# Fitting an antibody to a charged helical surface

How can an antibody grip helices on which small nonpolar patches lie among long, charged side chains? It has to cover the nonpolar surface while leaving each polar group either a partner or access to water. That is the problem posed by this site on an RNA polymerase sigma-70 region 4 domain-containing protein from Rhizobium.

Target sequence: MTASKASRNVVIERKRREGATLAALAEEFGVSQSTISQILAKQEKNRRAIKRRLEAPLRRVTKPYGGQ

Starting antibody Fv: VH: QVQLLESGGKLVKPGGSLRLSCAASGFTFSDYDMIWIRQAPGKGLEWISYINKDGSEIIYADSLMGRFTISRDNAKNSLYLQMNSLRTEDTAVYYCARLPPQPEDEDDRIFIIDHWGQGTLVTVSS VL: DIVMTQSPLSLPVTPGEPASISCRSSQSLVNSIGNNNLEWYLQKPGQSPQLLIYLASMRLSGVPDRFSGSGSGTDFTLKISRVEAEDAGVYYCMQSLQLPLTFGGGTKVEIK

Modelled complex:
């Protein structure tokens, strides 16, 4: 995969988090709304898998941020 | 509760040797890749070594110049760092730290540090 | 090696006010799937570091929502919307894209 597609997909995700619609992103990047949706779904699936791996044993015992 | 407890840090003279241990509890140690990181007094953090869950892959920071050896004993839930030819610049708090369980695809490796030990102080001084 | 540069080095903050910490990498931290491989750690006085934010913007469970991470590519920010006394310590960014893992120089947040 080329570096330009990875950079595009990072910008797409950031703008989506900032409130951009699928339609606005599709127009801006010159792709279909379905393509935007697939990019975001793949990134979300990967992030959930990472979250699950980071937090699987911790989910049974929450580490308190402000305590010991 | 995930715990990592380092031990063995003490004062040694330059040229000396020291072995650090890290006792793991609260998780299945043999499922996790582990690393050592150090922090010189009043300074930032420096990664120094990595070992995968079964000990088959080991990587060192180039700055160590072959002086340190990482190992693990999964039957004892322990991680080790053998340090030889110690120099004053090796003075630091040494942390063992845990990476999350790794996916099978090595292109998807996760180098996020999810837990750190308490640290053990190594002082190298004349 | 990827060089990580943090600013400011020291950040005195009045309780209840916002804080913002910058981290810049010498090369893009974006991997092939489009994730930013950037973490934020907090080292409270006398403690080891703890993870706050991973993948630039993902808050670890149990971390208060006053913490937020943003940025992409080479330029990243950690914000604390309303600083509390328990937030004091040294904040480090770290890149997780490749070995050697490399850290920013740290930002010491002090409560005034």

All structures and outcomes here are computed, and none has been checked by experiment. Binder residues carry H: for the heavy chain or L: for the light chain, while target residues have no prefix. Numbering is sequential along each chain.

In the starting model, the binder's CDR-H3 loop covers Ile50, Arg53 and Leu54. CDR-L1 reaches Ala6, Val10, Asn46 and Arg47, CDR-L2 lies along the helix from Arg47 to Glu55, and light-chain framework residues surround Tyr65. Each mutant is made from, and compared with, the working design, meaning the best so far.

## Along the helix from Arg47 to Leu54

L:Ser57, in CDR-L2, only grazes Arg47. How would you rate L:Ser57Thr as a change to binding?

Result: Most likely neutral, by prediction, so the working design stays. Threonine adds a methyl group but only brushes Arg17 and Arg47, probably too lightly to matter.

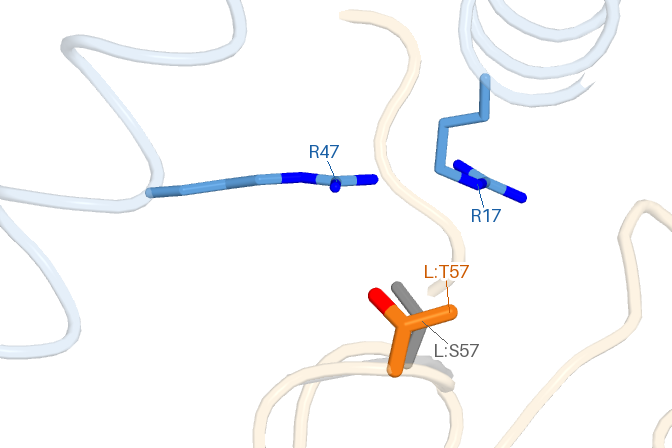
L:Ser57Thr near Arg17 and Arg47, with the old side chain gray, the new one orange and target residues blue. Here and below, any dashes link polar atoms that lie close in one sampled model; only those that persist from model to model count as bonds in the text.

H:Asn52, in CDR-H2, has no consistent target contact, while H:Pro100, in CDR-H3, rests against Arg53 and Leu54. Is H:Asn52Asp/H:Pro100Ile worth synthesizing for tighter binding?

Result: Probably not; predicted binding looks unchanged, and neither mutation is kept. The aspartate finds no steady partner, while the isoleucine retains proline's contacts and adds Ile50. Elsewhere, packing on Arg53, Leu54 and Glu55 is reshuffled, and the gains and losses may cancel.

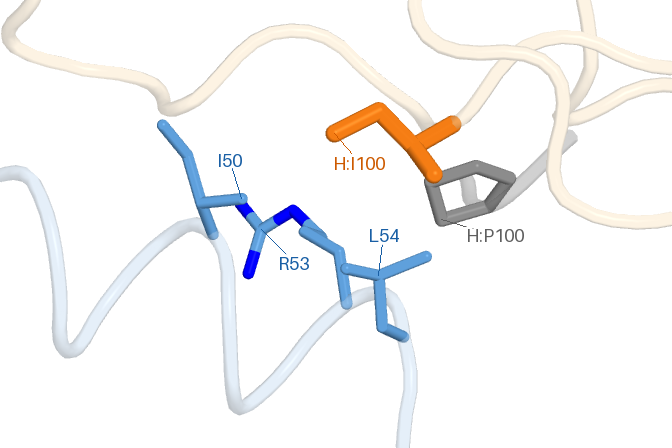
H:Pro100Ile with Ile50, Arg53 and Leu54.

H:Tyr32, in CDR-H1, scarcely reaches Pro57, and the framework residue L:Tyr54 lies across Ile50, Lys51 and Leu54. Is the binder improved by H:Tyr32Ile/L:Tyr54Asp?

Result: It appears not; predicted binding worsens, and the pair is dropped. The mutant cannot be placed reliably on the target. Trading an aromatic ring for a carboxylate beside nonpolar residues is a plausible cause, though the two mutations were not tested separately.

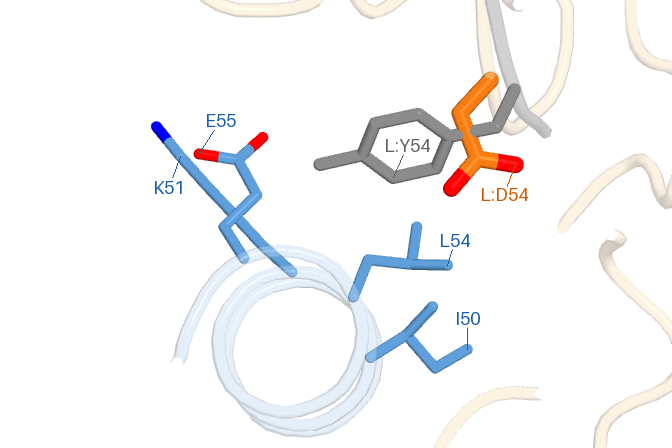
L:Tyr54Asp laid onto the earlier design's pose, with Ile50, Lys51, Leu54 and Glu55.

## The light-chain loops near Asn9, Arg17 and Gln43

In CDR-L1, L:Ile33 sits against Asn46, and L:Gly34 skims Ala6, Val10 and Gln43. What does L:Ile33Leu/L:Gly34Glu do to binding?

Result: It greatly strengthens predicted binding, and both mutations enter the working design. The leucine still meets Asn46 and adds a backbone hydrogen bond to it. The glutamate fits against Ala6, Asn9 and Gln43, hydrogen bonding to the latter two, whose amides make good donors for a carboxylate.

Elsewhere, L:Tyr54 gains a hydrogen bond to Glu55, L:Ser72 gains one to Arg14, and L:Ser57 settles against Arg17. L:Asn35 loses its bonds to Asn46 and Arg47, and H:Pro100 leaves Arg53. Bridging two target helices through glutamate may explain the gain, but leucine's share is unknown.

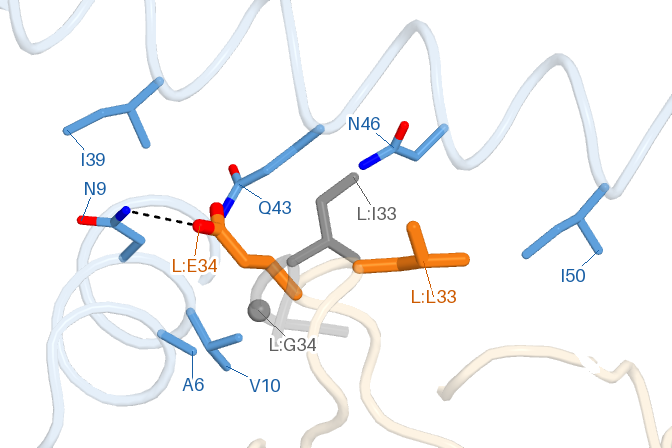
L:Ile33Leu/L:Gly34Glu with Ala6, Asn9, Val10, Gln43 and Asn46.

L:Glu34 now touches Ala6 and links Asn9 with Gln43. How would you rate L:Glu34His?

Result: Very harmful, according to the prediction, so glutamate stays. Histidine touches Ala6 and hydrogen bonds to Asn9 and, through its backbone, Gln43, but no longer nestles against either amide residue. L:Ser72 loses its packing with Arg14, while L:Ser57 gains a bond to Arg47. A rigid, mostly neutral ring probably suits this spot less than a flexible carboxylate.

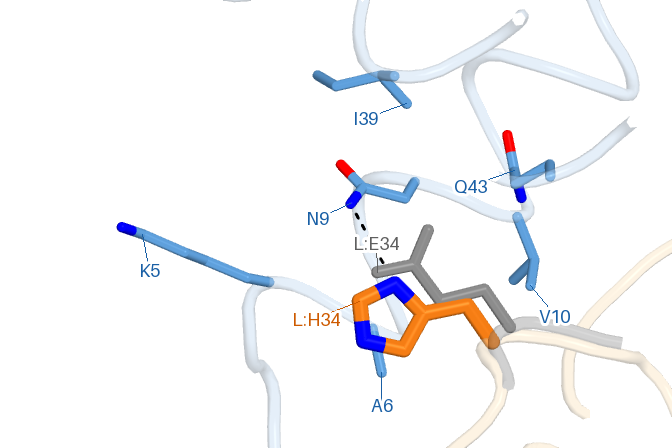
L:Glu34His with Ala6, Asn9, Val10 and Gln43.

In the current working design, L:Ser57 leans on Arg17. Is L:Ser57Thr worth synthesizing in this setting?

Result: Yes, likely worth it; predicted binding improves, and the mutation is kept. Threonine also leans on Arg17, so the contacts alone do not explain the gain. Its methyl group may be useful now that this position sits closer to the arginine, which would fit the earlier neutral result.

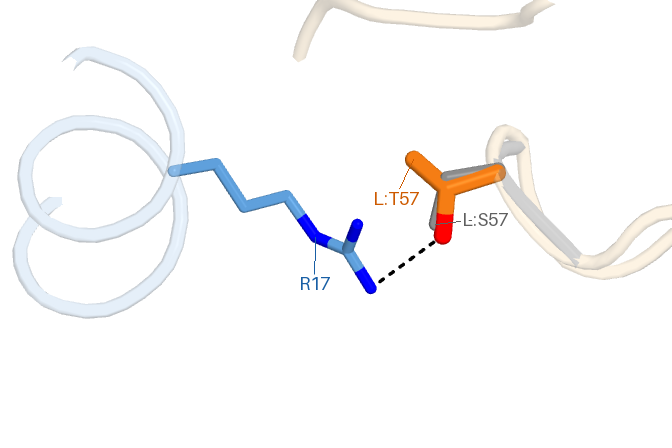
L:Ser57Thr beside Arg17.

L:Glu34 still contacts Ala6 and hydrogen bonds to Asn9 and Gln43. Is the binder improved by L:Glu34Phe?

Result: It appears not; predicted binding is far worse, and glutamate remains. No dependable bound arrangement emerges. Phenylalanine's side chain cannot replace those hydrogen bonds and, like histidine's, may be the wrong shape.

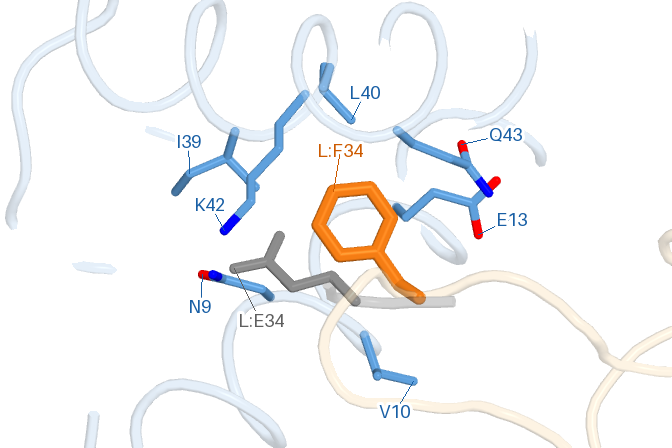
L:Glu34Phe with Asn9, Val10, Ile39 and Gln43.

## CDR-H3 against Arg53 and Leu54

H:Asp114, near the end of CDR-H3, touches Leu54. What does H:Asp114Arg do to binding?

Result: It strengthens modelled binding and joins the working design. Arginine keeps the Leu54 contact and hydrogen bonds to that residue's backbone. H:Pro101 gains packing against Arg53, while L:Lys44 lets go of Tyr65. The benefit could come from the new bond or from removing a negative charge near Leu54 and Glu55.

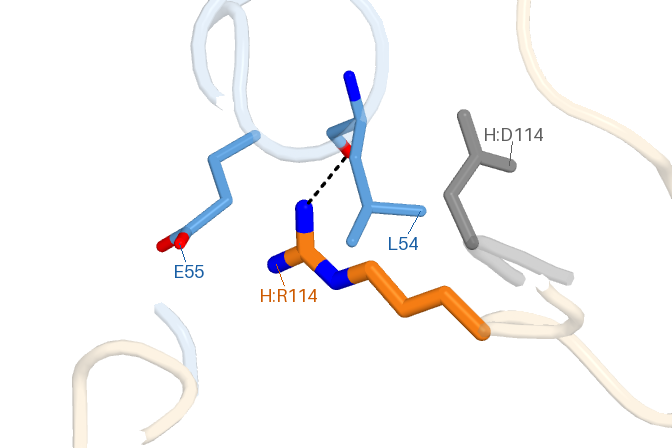
H:Asp114Arg with Leu54 and Glu55.

H:Ile110, in CDR-H3, presses against Ile50 and Arg53, while L:Arg59, in CDR-L2, makes only glancing contact with Glu55. How would you rate H:Ile110Trp/L:Arg59Lys?

Result: Most likely harmful to predicted binding, so neither is kept. Both new residues have the same partners as before, but Arg53 loses its hydrogen bond with the H:Pro101 backbone and its contact with H:Pro103. The bulky tryptophan may displace the loop, although an effect of the lysine cannot be excluded.

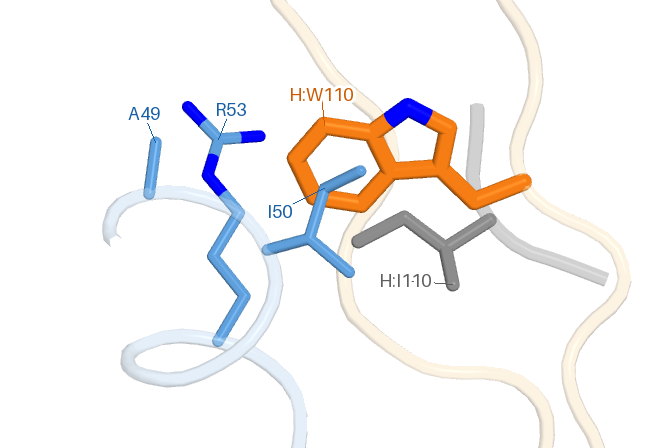
H:Ile110Trp with Ala49, Ile50 and Arg53.

## The patch at Ala6 and Val10

H:Pro103, in CDR-H3, lies against Arg53, and L:Val30, in CDR-L1, covers Ala6 and Val10. Is H:Pro103Val/L:Val30Phe worth synthesizing?

Result: No, it is predicted to bind far worse and is set aside. H:Val103 still meets Arg53, and H:Gln102 now bonds to that arginine through its side chain instead of its backbone. L:Phe30 touches Asn9 and Val10, L:Glu34 loses Ala6, and the bond from L:Ser72 to Arg14 breaks. Either mutation could contribute.

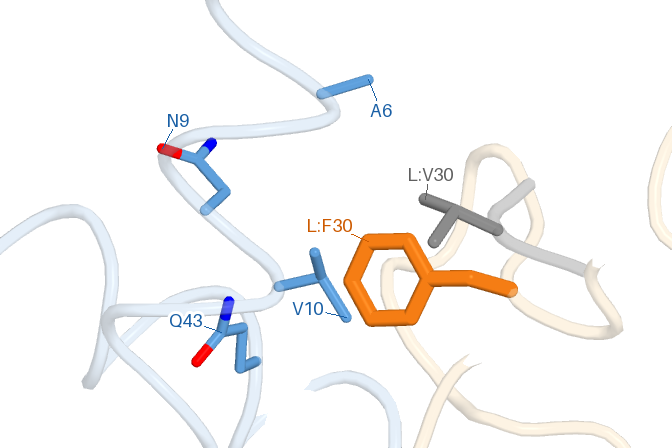
L:Val30Phe from the double mutant, with Ala6, Asn9, Val10 and Gln43.

The working design retains L:Val30 on Ala6 and Val10. Is it improved by L:Val30Phe alone?

Result: It appears not; computed binding again falls sharply, and valine stays. The ring meets Asn9 and Val10, with the same losses at L:Glu34 and L:Ser72. This mutation is thus enough for a large drop, probably because its bulk pushes neighboring contacts apart.

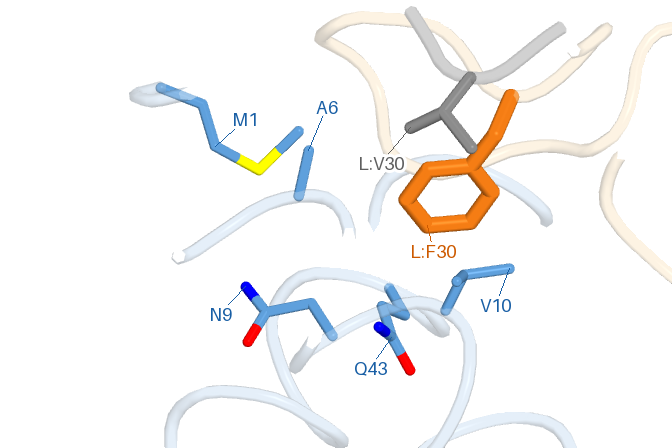
L:Val30Phe with Met1, Ala6, Asn9, Val10 and Gln43.

Leucine is one carbon larger than the valine covering Ala6 and Val10. What does L:Val30Leu do to binding?

Result: It greatly weakens predicted binding and is discarded. Leucine touches only Val10, L:Glu34 again loses Ala6, and L:Ser72 separates from Arg14. The fit seems to depend on valine's short, branched shape, beyond its nonpolar character.

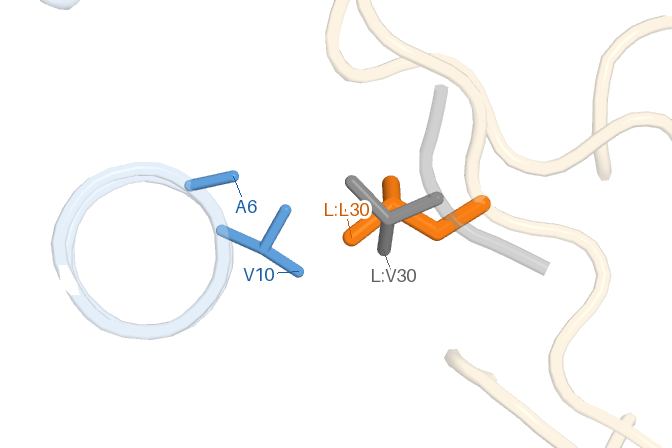
L:Val30Leu with Ala6 and Val10.

## Across the light-chain face

L:Ser61, in CDR-L2, hydrogen bonds to Glu55 through both backbone and side chain. How would you rate L:Ser61Gly?

Result: Most likely neutral in the prediction, so serine remains. Glycine preserves the backbone bond, which suggests that the hydroxyl adds little, perhaps because water can take its place.

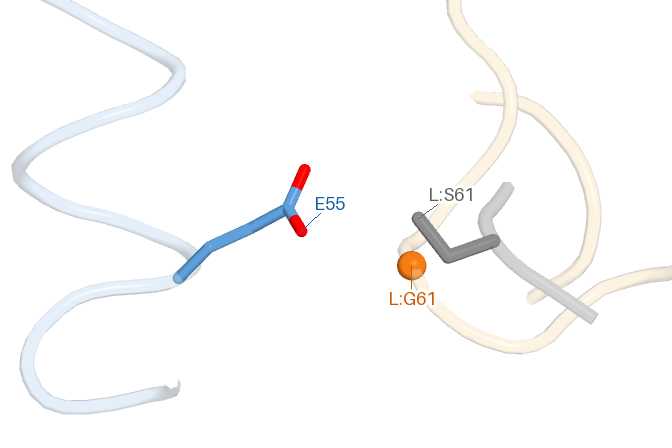
L:Ser61Gly beside Glu55.

L:Leu55, also in CDR-L2, rests on Ile50. Is L:Leu55Phe worth synthesizing for tighter binding?

Result: No, it is expected to bind much worse, and leucine stays. Phenylalanine still reaches Ile50, but L:Leu33 loses its packing with Asn46, as does L:Tyr54 with Lys51. The larger ring may prop its neighbors away from the helix.

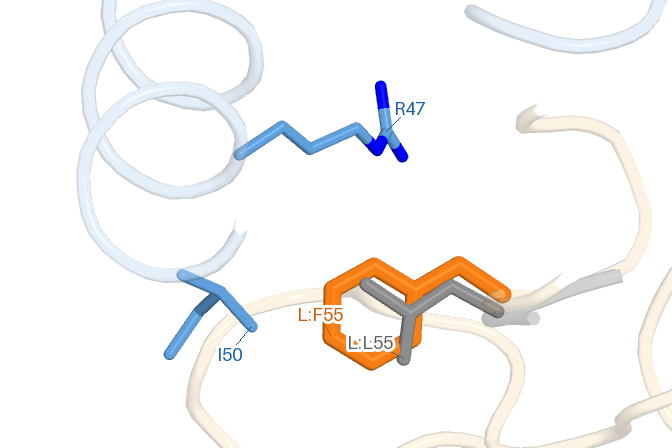
L:Leu55Phe with Arg47 and Ile50.

Back in CDR-L1, L:Val30 sits on Ala6 and Val10. Is the binder improved by L:Val30Arg?

Result: It appears not; predicted binding is far worse, and valine is retained. The mutant's position on the target is uncertain. Arginine probably crowds the site like the other larger replacements, and it brings a charge to a nonpolar patch.

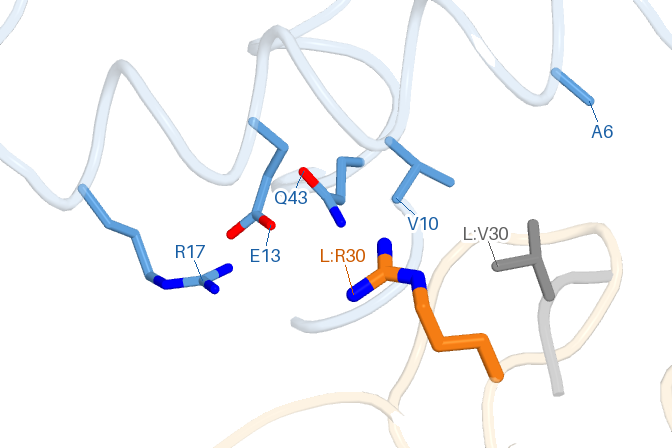
L:Val30Arg with Ala6, Val10, Glu13, Arg17 and Gln43.

## The base of CDR-H3

H:Arg114 touches Leu54 and hydrogen bonds to its backbone. What does H:Arg114His do to binding?

Result: Nothing notable; predicted binding holds steady, and arginine stays. Histidine keeps the packing without the hydrogen bond. The earlier gain here may therefore owe more to removing aspartate than to forming that bond.

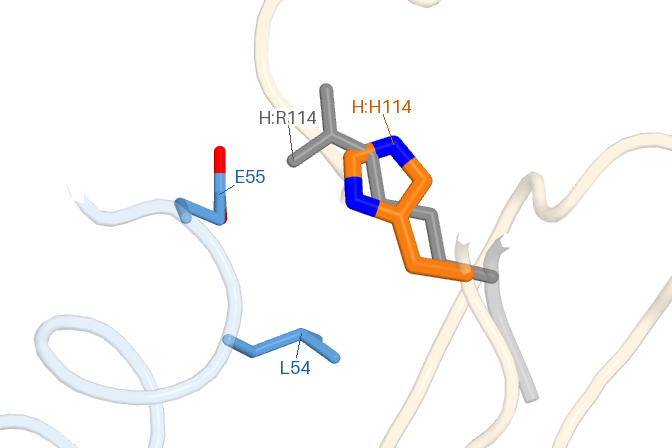
H:Arg114His with Leu54 and Glu55.

## The whole interface

The best design carries H:Asp114Arg/L:Ile33Leu/L:Gly34Glu/L:Ser57Thr. It is predicted to bind far better than the starting antibody, with a confidently modelled interface.

Final sequence: VH: QVQLLESGGKLVKPGGSLRLSCAASGFTFSDYDMIWIRQAPGKGLEWISYINKDGSEIIYADSLMGRFTISRDNAKNSLYLQMNSLRTEDTAVYYCARLPPQPEDEDDRIFIIRHWGQGTLVTVSS VL: DIVMTQSPLSLPVTPGEPASISCRSSQSLVNSLENNNLEWYLQKPGQSPQLLIYLATMRLSGVPDRFSGSGSGTDFTLKISRVEAEDAGVYYCMQSLQLPLTFGGGTKVEIK

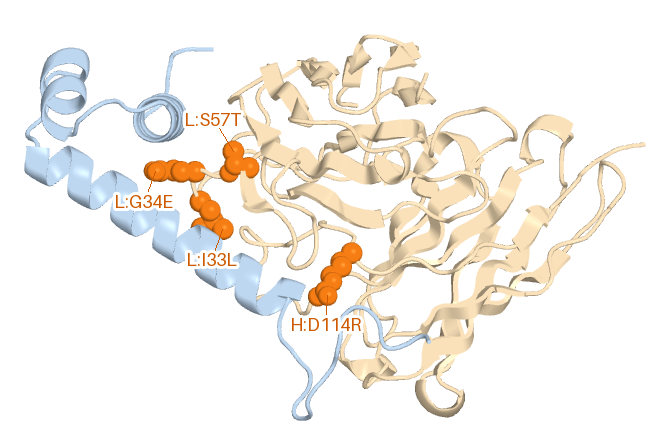
The final complex, with the target pale blue, the binder pale orange and side chains that differ from the start as orange spheres.

The predictions favor a CDR-L1 that joins two target helices. That means compact valine at L:30 on Ala6 and Val10, and glutamate at L:34 bonding to Asn9 and Gln43, accompanied by leucine at L:33 on Asn46. With that loop in place, they prefer threonine to serine at L:57 against Arg17, and L:Ser72 reaches Arg14.

Along the helix bearing Ile50, they favor retaining close nonpolar packing from L:Tyr54, L:Leu55 and H:Ile110, with the backbone of H:Pro101 and H:Gln102 holding Arg53. At H:114, arginine or histidine suits the Leu54 region better than aspartate. The hydroxyl at L:61 appears dispensable, and the initial Tyr65 contacts are absent from the final model.

The predictions argue against larger residues at L:30, rings at L:34 and phenylalanine at L:55. Aspartate at L:54 and tryptophan at H:110 are also suspect, though each was tested only in a pair. On this surface, a bigger side chain can keep its own contact while costing its neighbors theirs.